# Editing a minibinder against a bacterial SPOR domain-containing protein

The starting design is a 69-residue minibinder that lays two helices against its target, a bacterial SPOR domain-containing protein.

Starting design: SIEELEARLRFYERTRDNLQRVLAEEAEAAGSGADSDERRRRRMRQIEAMIEQNEESMREIEEAIRALQ

Target, possibly one domain of the full protein: MSRRIDRSWVVLASIETAEGNRCVDVFLRPDGTFGFEEFRRDPEDAGAWTPVAWFSSAVFATRAEAEAAARRAIPWFAALH

Backbone model:
Amino acid sequence: MSRRIDRSWVVLASIETAEGNRCVDVFLRPDGTFGFEEFRRDPEDAGAWTPVAWFSSAVFATRAEAEAAARRAIPWFAALH
Amino acid sequence: SIEELEARLRFYERTRDNLQRVLAEEAEAAGSGADSDERRRRRMRQIEAMIEQNEESMREIEEAIRALQ
Repeated sequence: MSRRIDRSWVVLASIETAEGNRCVDVFLRPDGTFGFEEFRRDPEDAGAWTPVAWFSSAVFATRAEAEAAARRAIPWFAALH
Repeated sequence: SIEELEARLRFYERTRDNLQRVLAEEAEAAGSGADSDERRRRRMRQIEAMIEQNEESMREIEEAIRALQ
């Protein structure tokens, strides 16, 4: 269930660090656009994921463009490719 | 106005086409090993629901246009 920012968005991929303290979601919006966002949490805490920045304000026409932008903005995410 | 309604209709048509493309991509990913089939099917149901809502909006706009003609 994709409730991190907006219930209407479909999370196409959610990639976590090994520590479980950060993740990147790549999502599809109902208007057919794509986006991404980085989240953090304390893995010892049952707390919700919190956005690291407002990356999700950016709009992309394709999934590939959103993923490329995520790799440019988020070094640990880029290292996993 | 009809012009505004027609612009909104074109928007939903483009959106429906894009959502159908994404749905086809998810269906092609079956057995790729990148994701469980269960999670992939759940995403497909969500995308199908988006398409259905989009098509409902298109039908409403088409009805509104007919009412003005």

On the binder's first helix, L19 and V22 rest against target L28, and V22 also meets target F34. Binder F11 and T15 touch target D31, while T15 and N18 hydrogen-bond to the target backbone at D31 and G32, respectively. On the second helix, R43 and Q46 lie against target V10, I47 meets target L28, and M50 spans target W9, V10, R29 and P30.

Every structure and effect described here comes from computational prediction, not measurement. Each variant is compared with the template, the best design up to that point. Residues belong to the binder unless marked as the target's.

## 1. L19F, R43N and Q53R

L19 touches target L28, R43 touches target V10, and Q53 has no lasting target contact. In the model, do these edits tighten or loosen the complex?

They tighten it, and this variant becomes the template. F19 keeps target L28 and reaches P30 and G32 in the adjoining target loop. N43 keeps target V10 and adds a hydrogen bond to the backbone of target V11, while R53 stays out of contact. The broader ring and the short amide may both help, but their effects cannot be separated.

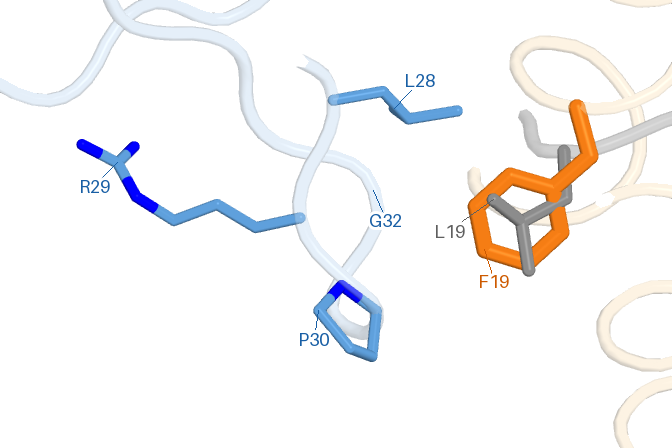
L19F, with the old side chain gray and the new one orange, beside target L28, R29, P30 and G32 in blue. In every panel, a dashed line is a polar contact in that particular model; the description keeps to bonds found in a majority of the models.

## 2. F19Y and V22L

F19 covers target L28, P30 and G32, and V22 sits among target L12, L28 and F34. Does this variant show enhanced predicted affinity over the template?

No, predicted affinity is greatly diminished. The model finds no reliable placement for the binder, so there are no new contacts to interpret. An added hydroxyl or a longer branched side chain may fit poorly on this largely nonpolar surface.

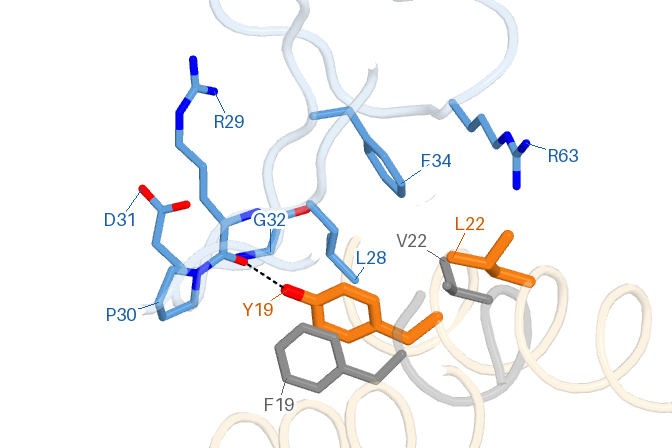
F19Y and V22L near target L28, P30, G32 and F34.

## 3. R39A, N43R and E52R

On the second helix, R39 grazes target V11 and S14, N43 touches target V10 and bonds to the backbone of target V11, and E52 has no regular target partner. How is this variant expected to compare with the template?

It probably underperforms. R43 lies against target V10 and L12 but lacks the backbone bond, and neither A39 nor R52 engages the target. Losing that bond is a plausible cause, though the other edits may contribute.

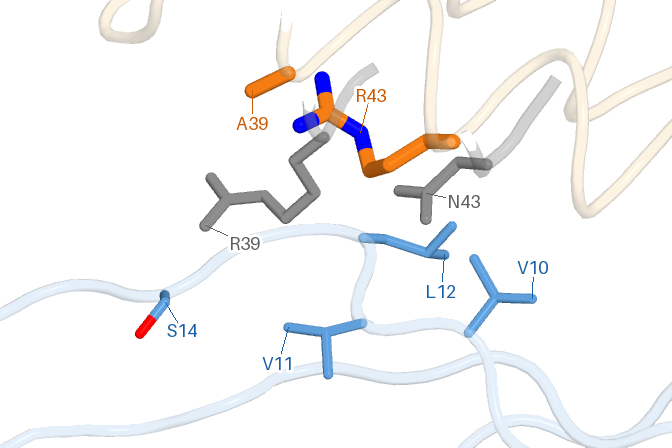
N43R and R39A beside target V10, V11, L12 and S14.

## 4. V22R and I47M

V22 meets target L12, L28 and F34, while I47 meets target V10 and L28. Is the modelled complex tighter or looser after these edits?

It is much looser, and the binder's position becomes uncertain. Burying a long, charged arginine among hydrophobic strand residues is likely to be costly, although the methionine could share the blame.

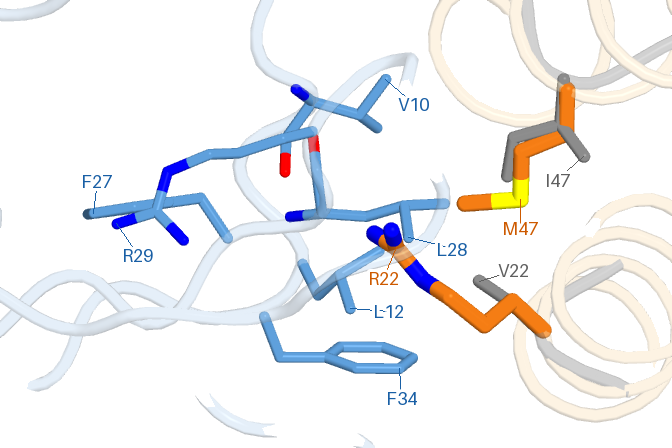
V22R and I47M, overlaid on the earlier design's pose, with target V10, L12, L28 and F34.

## 5. F19H, V22L and E25L

F19 and V22 share the surface around target L28, and E25 brushes target R63. Do these first-helix edits enhance predicted affinity?

No, it falls sharply in the model, and no dependable arrangement emerges. Histidine makes the ring more polar, leucine enlarges position 22, and E25L removes a negative charge near a target arginine. Any of these could matter.

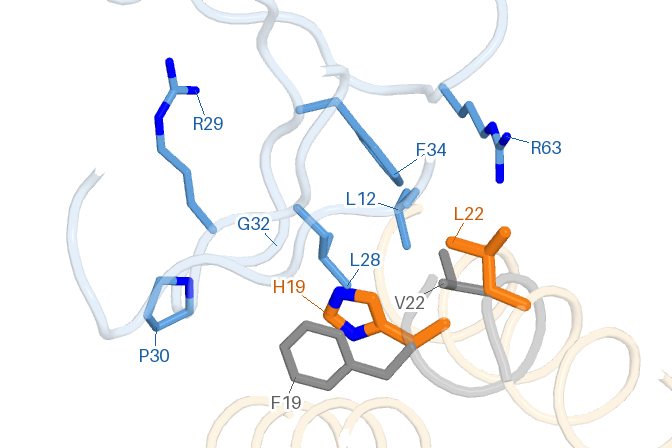
F19H and V22L with target L12, L28, P30, F34 and R63.

## 6. F11S and Q46R

F11 only skims target D31. Q46 rests on target V10 and hydrogen-bonds to the backbone of target S8. How does this variant fare against the template in the prediction?

It probably outperforms the template, and both edits are carried forward. S11 makes no lasting contact, while R46 keeps target V10 and bonds to the target backbone at R7, S8 and W9. Arginine's reach and hydrogen-bond donors seem well suited to this loop's carbonyls, though F11S may also contribute.

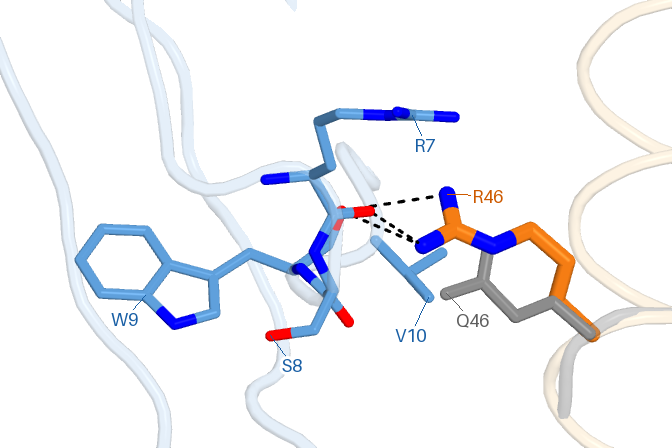
Q46R beside target R7, S8, W9 and V10.

## 7. T15K, F19Y and N43V

T15 and N43 bond to the target backbone at D31 and V11, respectively, and F19 covers target L28, P30 and G32. Do these edits tighten or loosen the computed complex?

They loosen it greatly. K15 touches target D31 without the bond, and V43 merely grazes target V10, V11 and L12. Y19 trades its packing for a bond to the backbone of target P30, and target L28 loses binder I47 while gaining binder M50. The new bond apparently cannot repay the lost packing and backbone bonds.

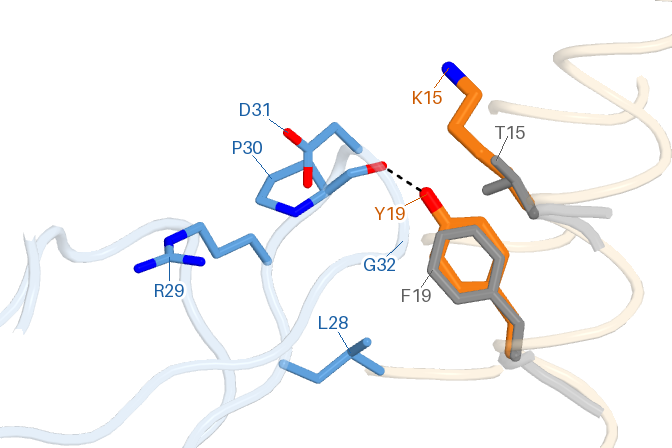
F19Y and T15K near target L28, P30, D31 and G32.

## 8. V22I and M50F

V22 contacts target L12, L28 and F34, and M50 lies across target V10 and P30. Is this variant's predicted affinity higher than the template's?

No, it is predicted to be far lower. F50 reaches target V10, L28, R29 and P30, but I22 loses target L12. The T15 bond to target D31 disappears, as does a salt bridge the template makes between E25 and target R63. The extra bulk may shift the first helix out of position.

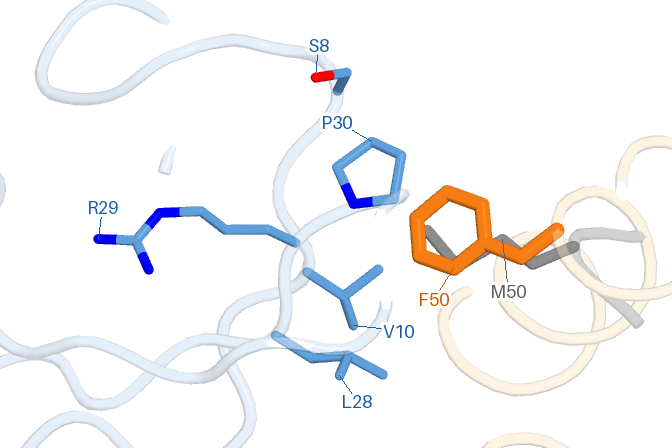
M50F with target V10, L28, R29 and P30.

## 9. T15A and A34G

T15 bonds to the backbone of target D31, while A34, in the binder's loop, has no persistent target contact. How are these edits expected to affect the design?

The variant probably outperforms the template and takes its place. A15 gives up the bond and lightly brushes target D31 and G32, while G34 remains out of contact. Elsewhere, R39 gains a bond to the backbone of target L12. A smaller side chain or a more flexible loop may let the helices settle better, but the contacts at the edited positions do not explain the gain.

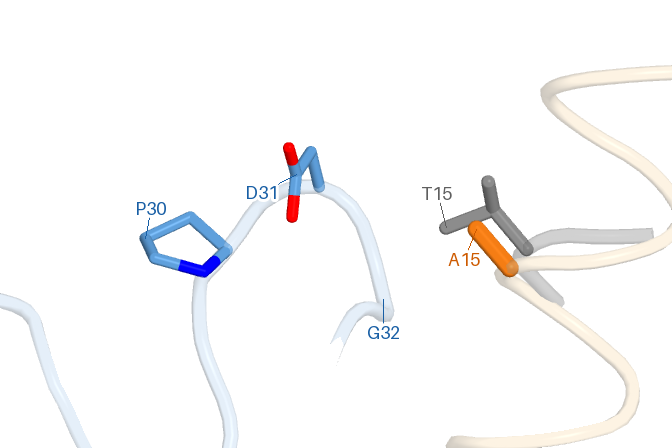
T15A beside target P30, D31 and G32.

## 10. V22R and R40I

V22 nestles against target L12, L28 and F34, whereas R40, on the second helix, does not engage the target. In the model, does the complex tighten or loosen?

It loosens greatly, with no trustworthy placement of the binder. V22R has now fared badly alongside different companion edits, strengthening the inference that this hydrophobic patch rejects a large, charged residue.

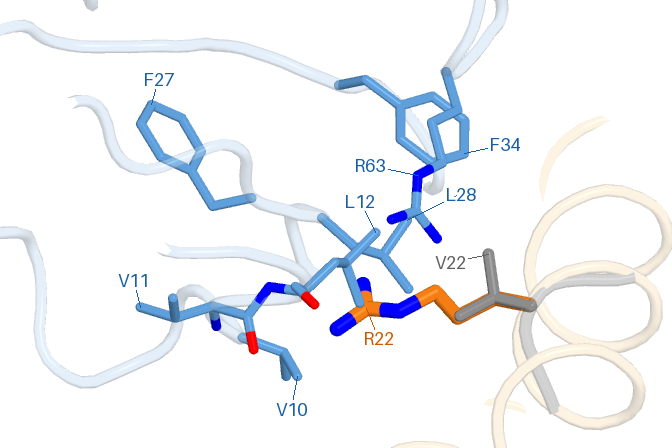
V22R, overlaid on the earlier design's pose, with target L12, L28 and F34.

## 11. F19L and R46L

F19 covers target L28, P30 and G32. R46 rests on target V10 and, in this template, bonds to the target backbone at R7 and W9. Does the variant show enhanced computed affinity?

No, computed affinity is much diminished. L19 loses target P30, and L46 keeps target V10 but has no side-chain donors for the loop. A15 and N18 gain packing against target D31 and G32, respectively, yet N18 loses target F34 and its backbone bond to target A61. The E25 salt bridge also goes. Both helices seem to lose anchoring.

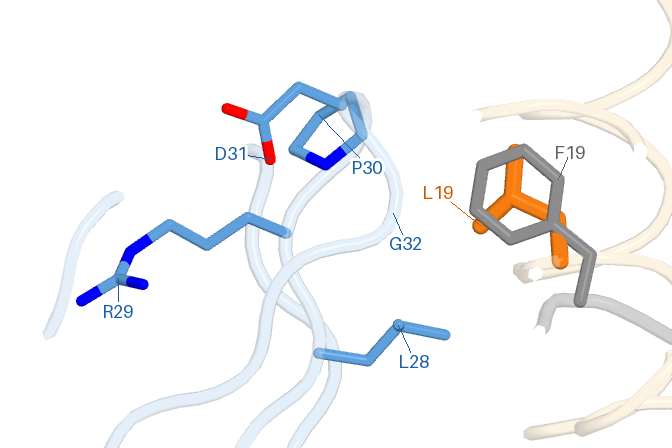
F19L near target L28, P30 and G32.

## 12. N18Q and F19L

N18 bonds to the target backbone at G32 and A61 and leans on target F34, while F19 spans target L28, P30 and G32. How should this variant compare with the template in the model?

It probably underperforms. Q18 keeps target F34 and the bond to target A61, but touches target G32 without bonding. L19 retains only target L28, and the E25 salt bridge is lost. New contacts form between A15 and target D31, M50 and target R29, and N54 and the backbone of target P30, but they apparently fail to compensate.

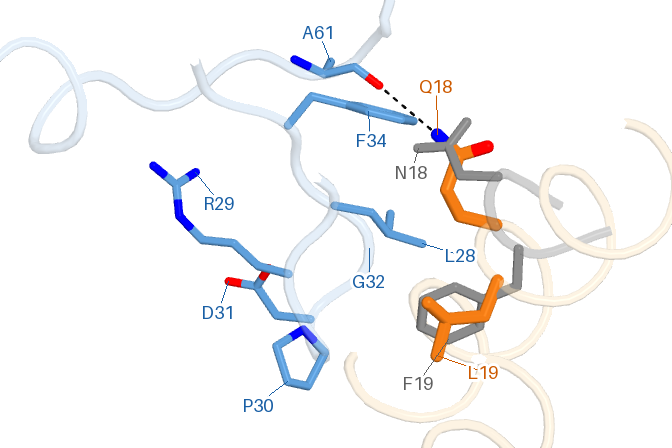
F19L and N18Q with target L28, P30, G32, F34 and A61.

## 13. A15L and R46L

A15 skims target D31 and G32, and R46 holds the target backbone at R7 and W9 while touching target V10. Do these edits make the predicted complex tighter or looser?

They make it much looser. L15 rests against target D31 and L46 against target V10, but the arginine's bonds are gone. N18 again loses target F34 and A61, and E25 loses target R63. The same losses in both R46L variants suggest that R46 helps position the whole binder, though neither isolates that edit.

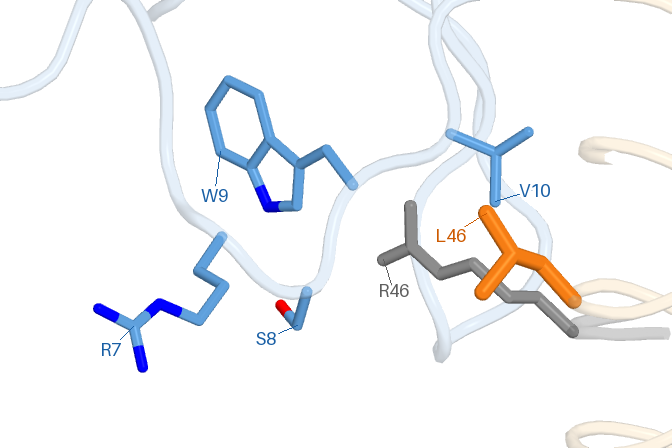
R46L beside target R7, S8, W9 and V10.

## 14. N18W and N43F

Both asparagines bond to the target backbone, N18 at target G32 and A61 and N43 at target V11. Does replacing them with aromatic residues enhance predicted affinity?

No, predicted affinity drops steeply, and the model cannot settle where the binder sits. Large rings probably crowd these sites and cannot reproduce the hydrogen bonding of a small amide.

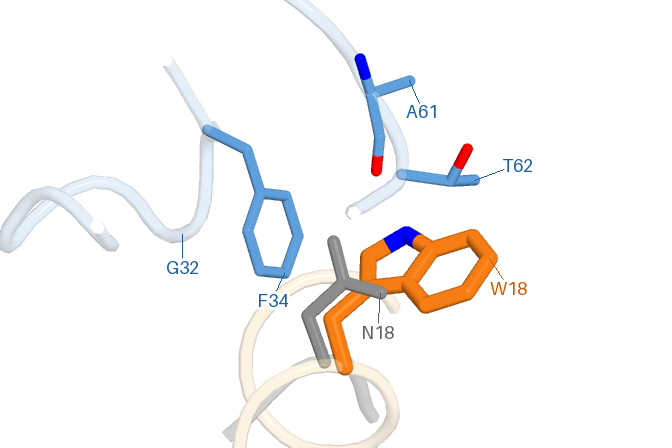
N18W, overlaid on the earlier design's pose, with target G32, F34, A61 and T62.

## 15. V22A and R46E

V22 touches target L12, L28 and F34, while R46 touches target V10 and bonds to target R7 and W9. What is the predicted effect relative to the template?

The variant probably underperforms. A22 scarcely reaches target L28, and E46 keeps only target V10, although M50 gains target L28. Alanine is likely too small to fill the patch, and charged glutamate cannot donate hydrogen bonds to backbone carbonyls.

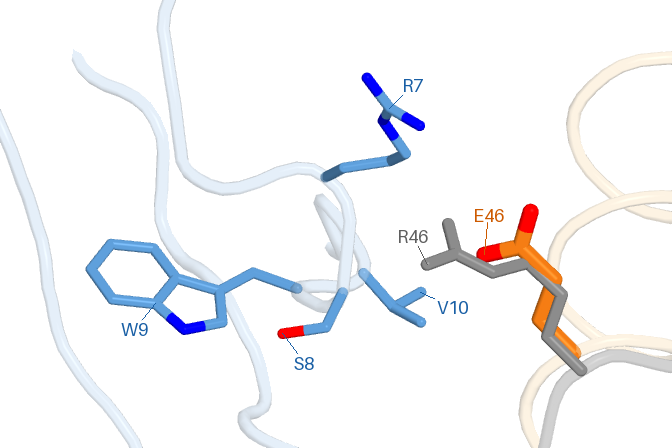
R46E near target R7, S8, W9 and V10.

## 16. A15D and E26S

On the first helix, A15 lightly touches target D31 and G32, and E26 grazes target L12. Do these edits tighten or loosen the modelled complex?

They loosen it greatly, leaving no credible binding arrangement. Repulsion between binder D15 and target D31 is a reasonable guess, but there are no contacts to confirm it, and E26S may matter too.

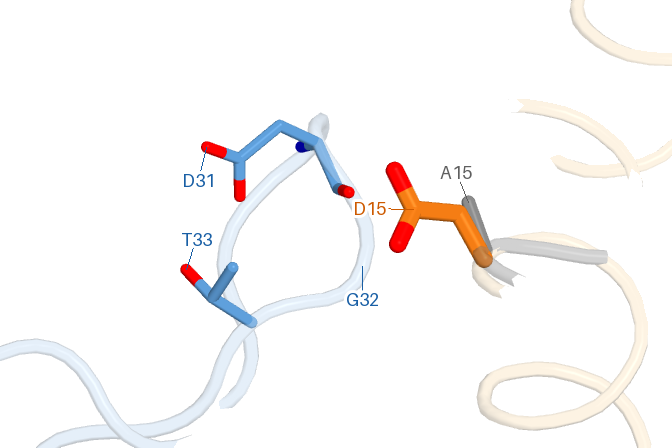
A15D, overlaid on the earlier design's pose, with target D31, G32 and T33.

## What this target wants from a binder

The best design overall is variant 9, which carries F11S, T15A, L19F, A34G, R43N, Q46R and Q53R. It is predicted to be far better than the start, with a confidently modelled interface.

Final design: SIEELEARLRSYERARDNFQRVLAEEAEAAGSGGDSDERRRRNMRRIEAMIERNEESMREIEEAIRALQ

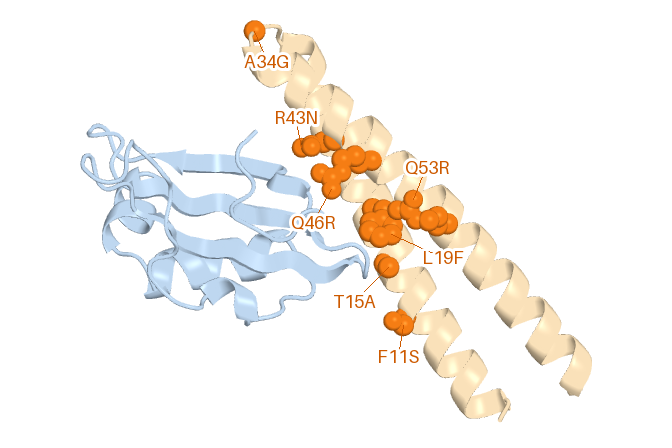
The whole final complex, with the target pale blue, the binder pale orange and side chains that differ from the start as orange spheres.

The predictions favor a closely fitted hydrophobic centre: phenylalanine at binder position 19 over target L28, P30 and G32, and a compact valine at 22 against target L12, L28 and F34. Nonpolar I47 and M50 complete it, covering target L28, V10 and P30.

Around that centre, they favor side chains that hydrogen-bond to the target's backbone. Short amides suit position 18, for target G32 and A61, and position 43, for target V11. Arginines suit position 46, for target R7 and W9, and position 39, for target L12. An acidic residue at 25 pairs with target R63, and a small, neutral residue suits 15.

Because the edits came in groups, advice on any single position is an inference. With that limit, the predictions favor avoiding polar rings or leucine at 19, anything larger or smaller than valine at 22, and bulk or charge at 15. They also weigh against aromatic rings at 18, 43 and 50, and against side chains at 46 that cannot donate hydrogen bonds.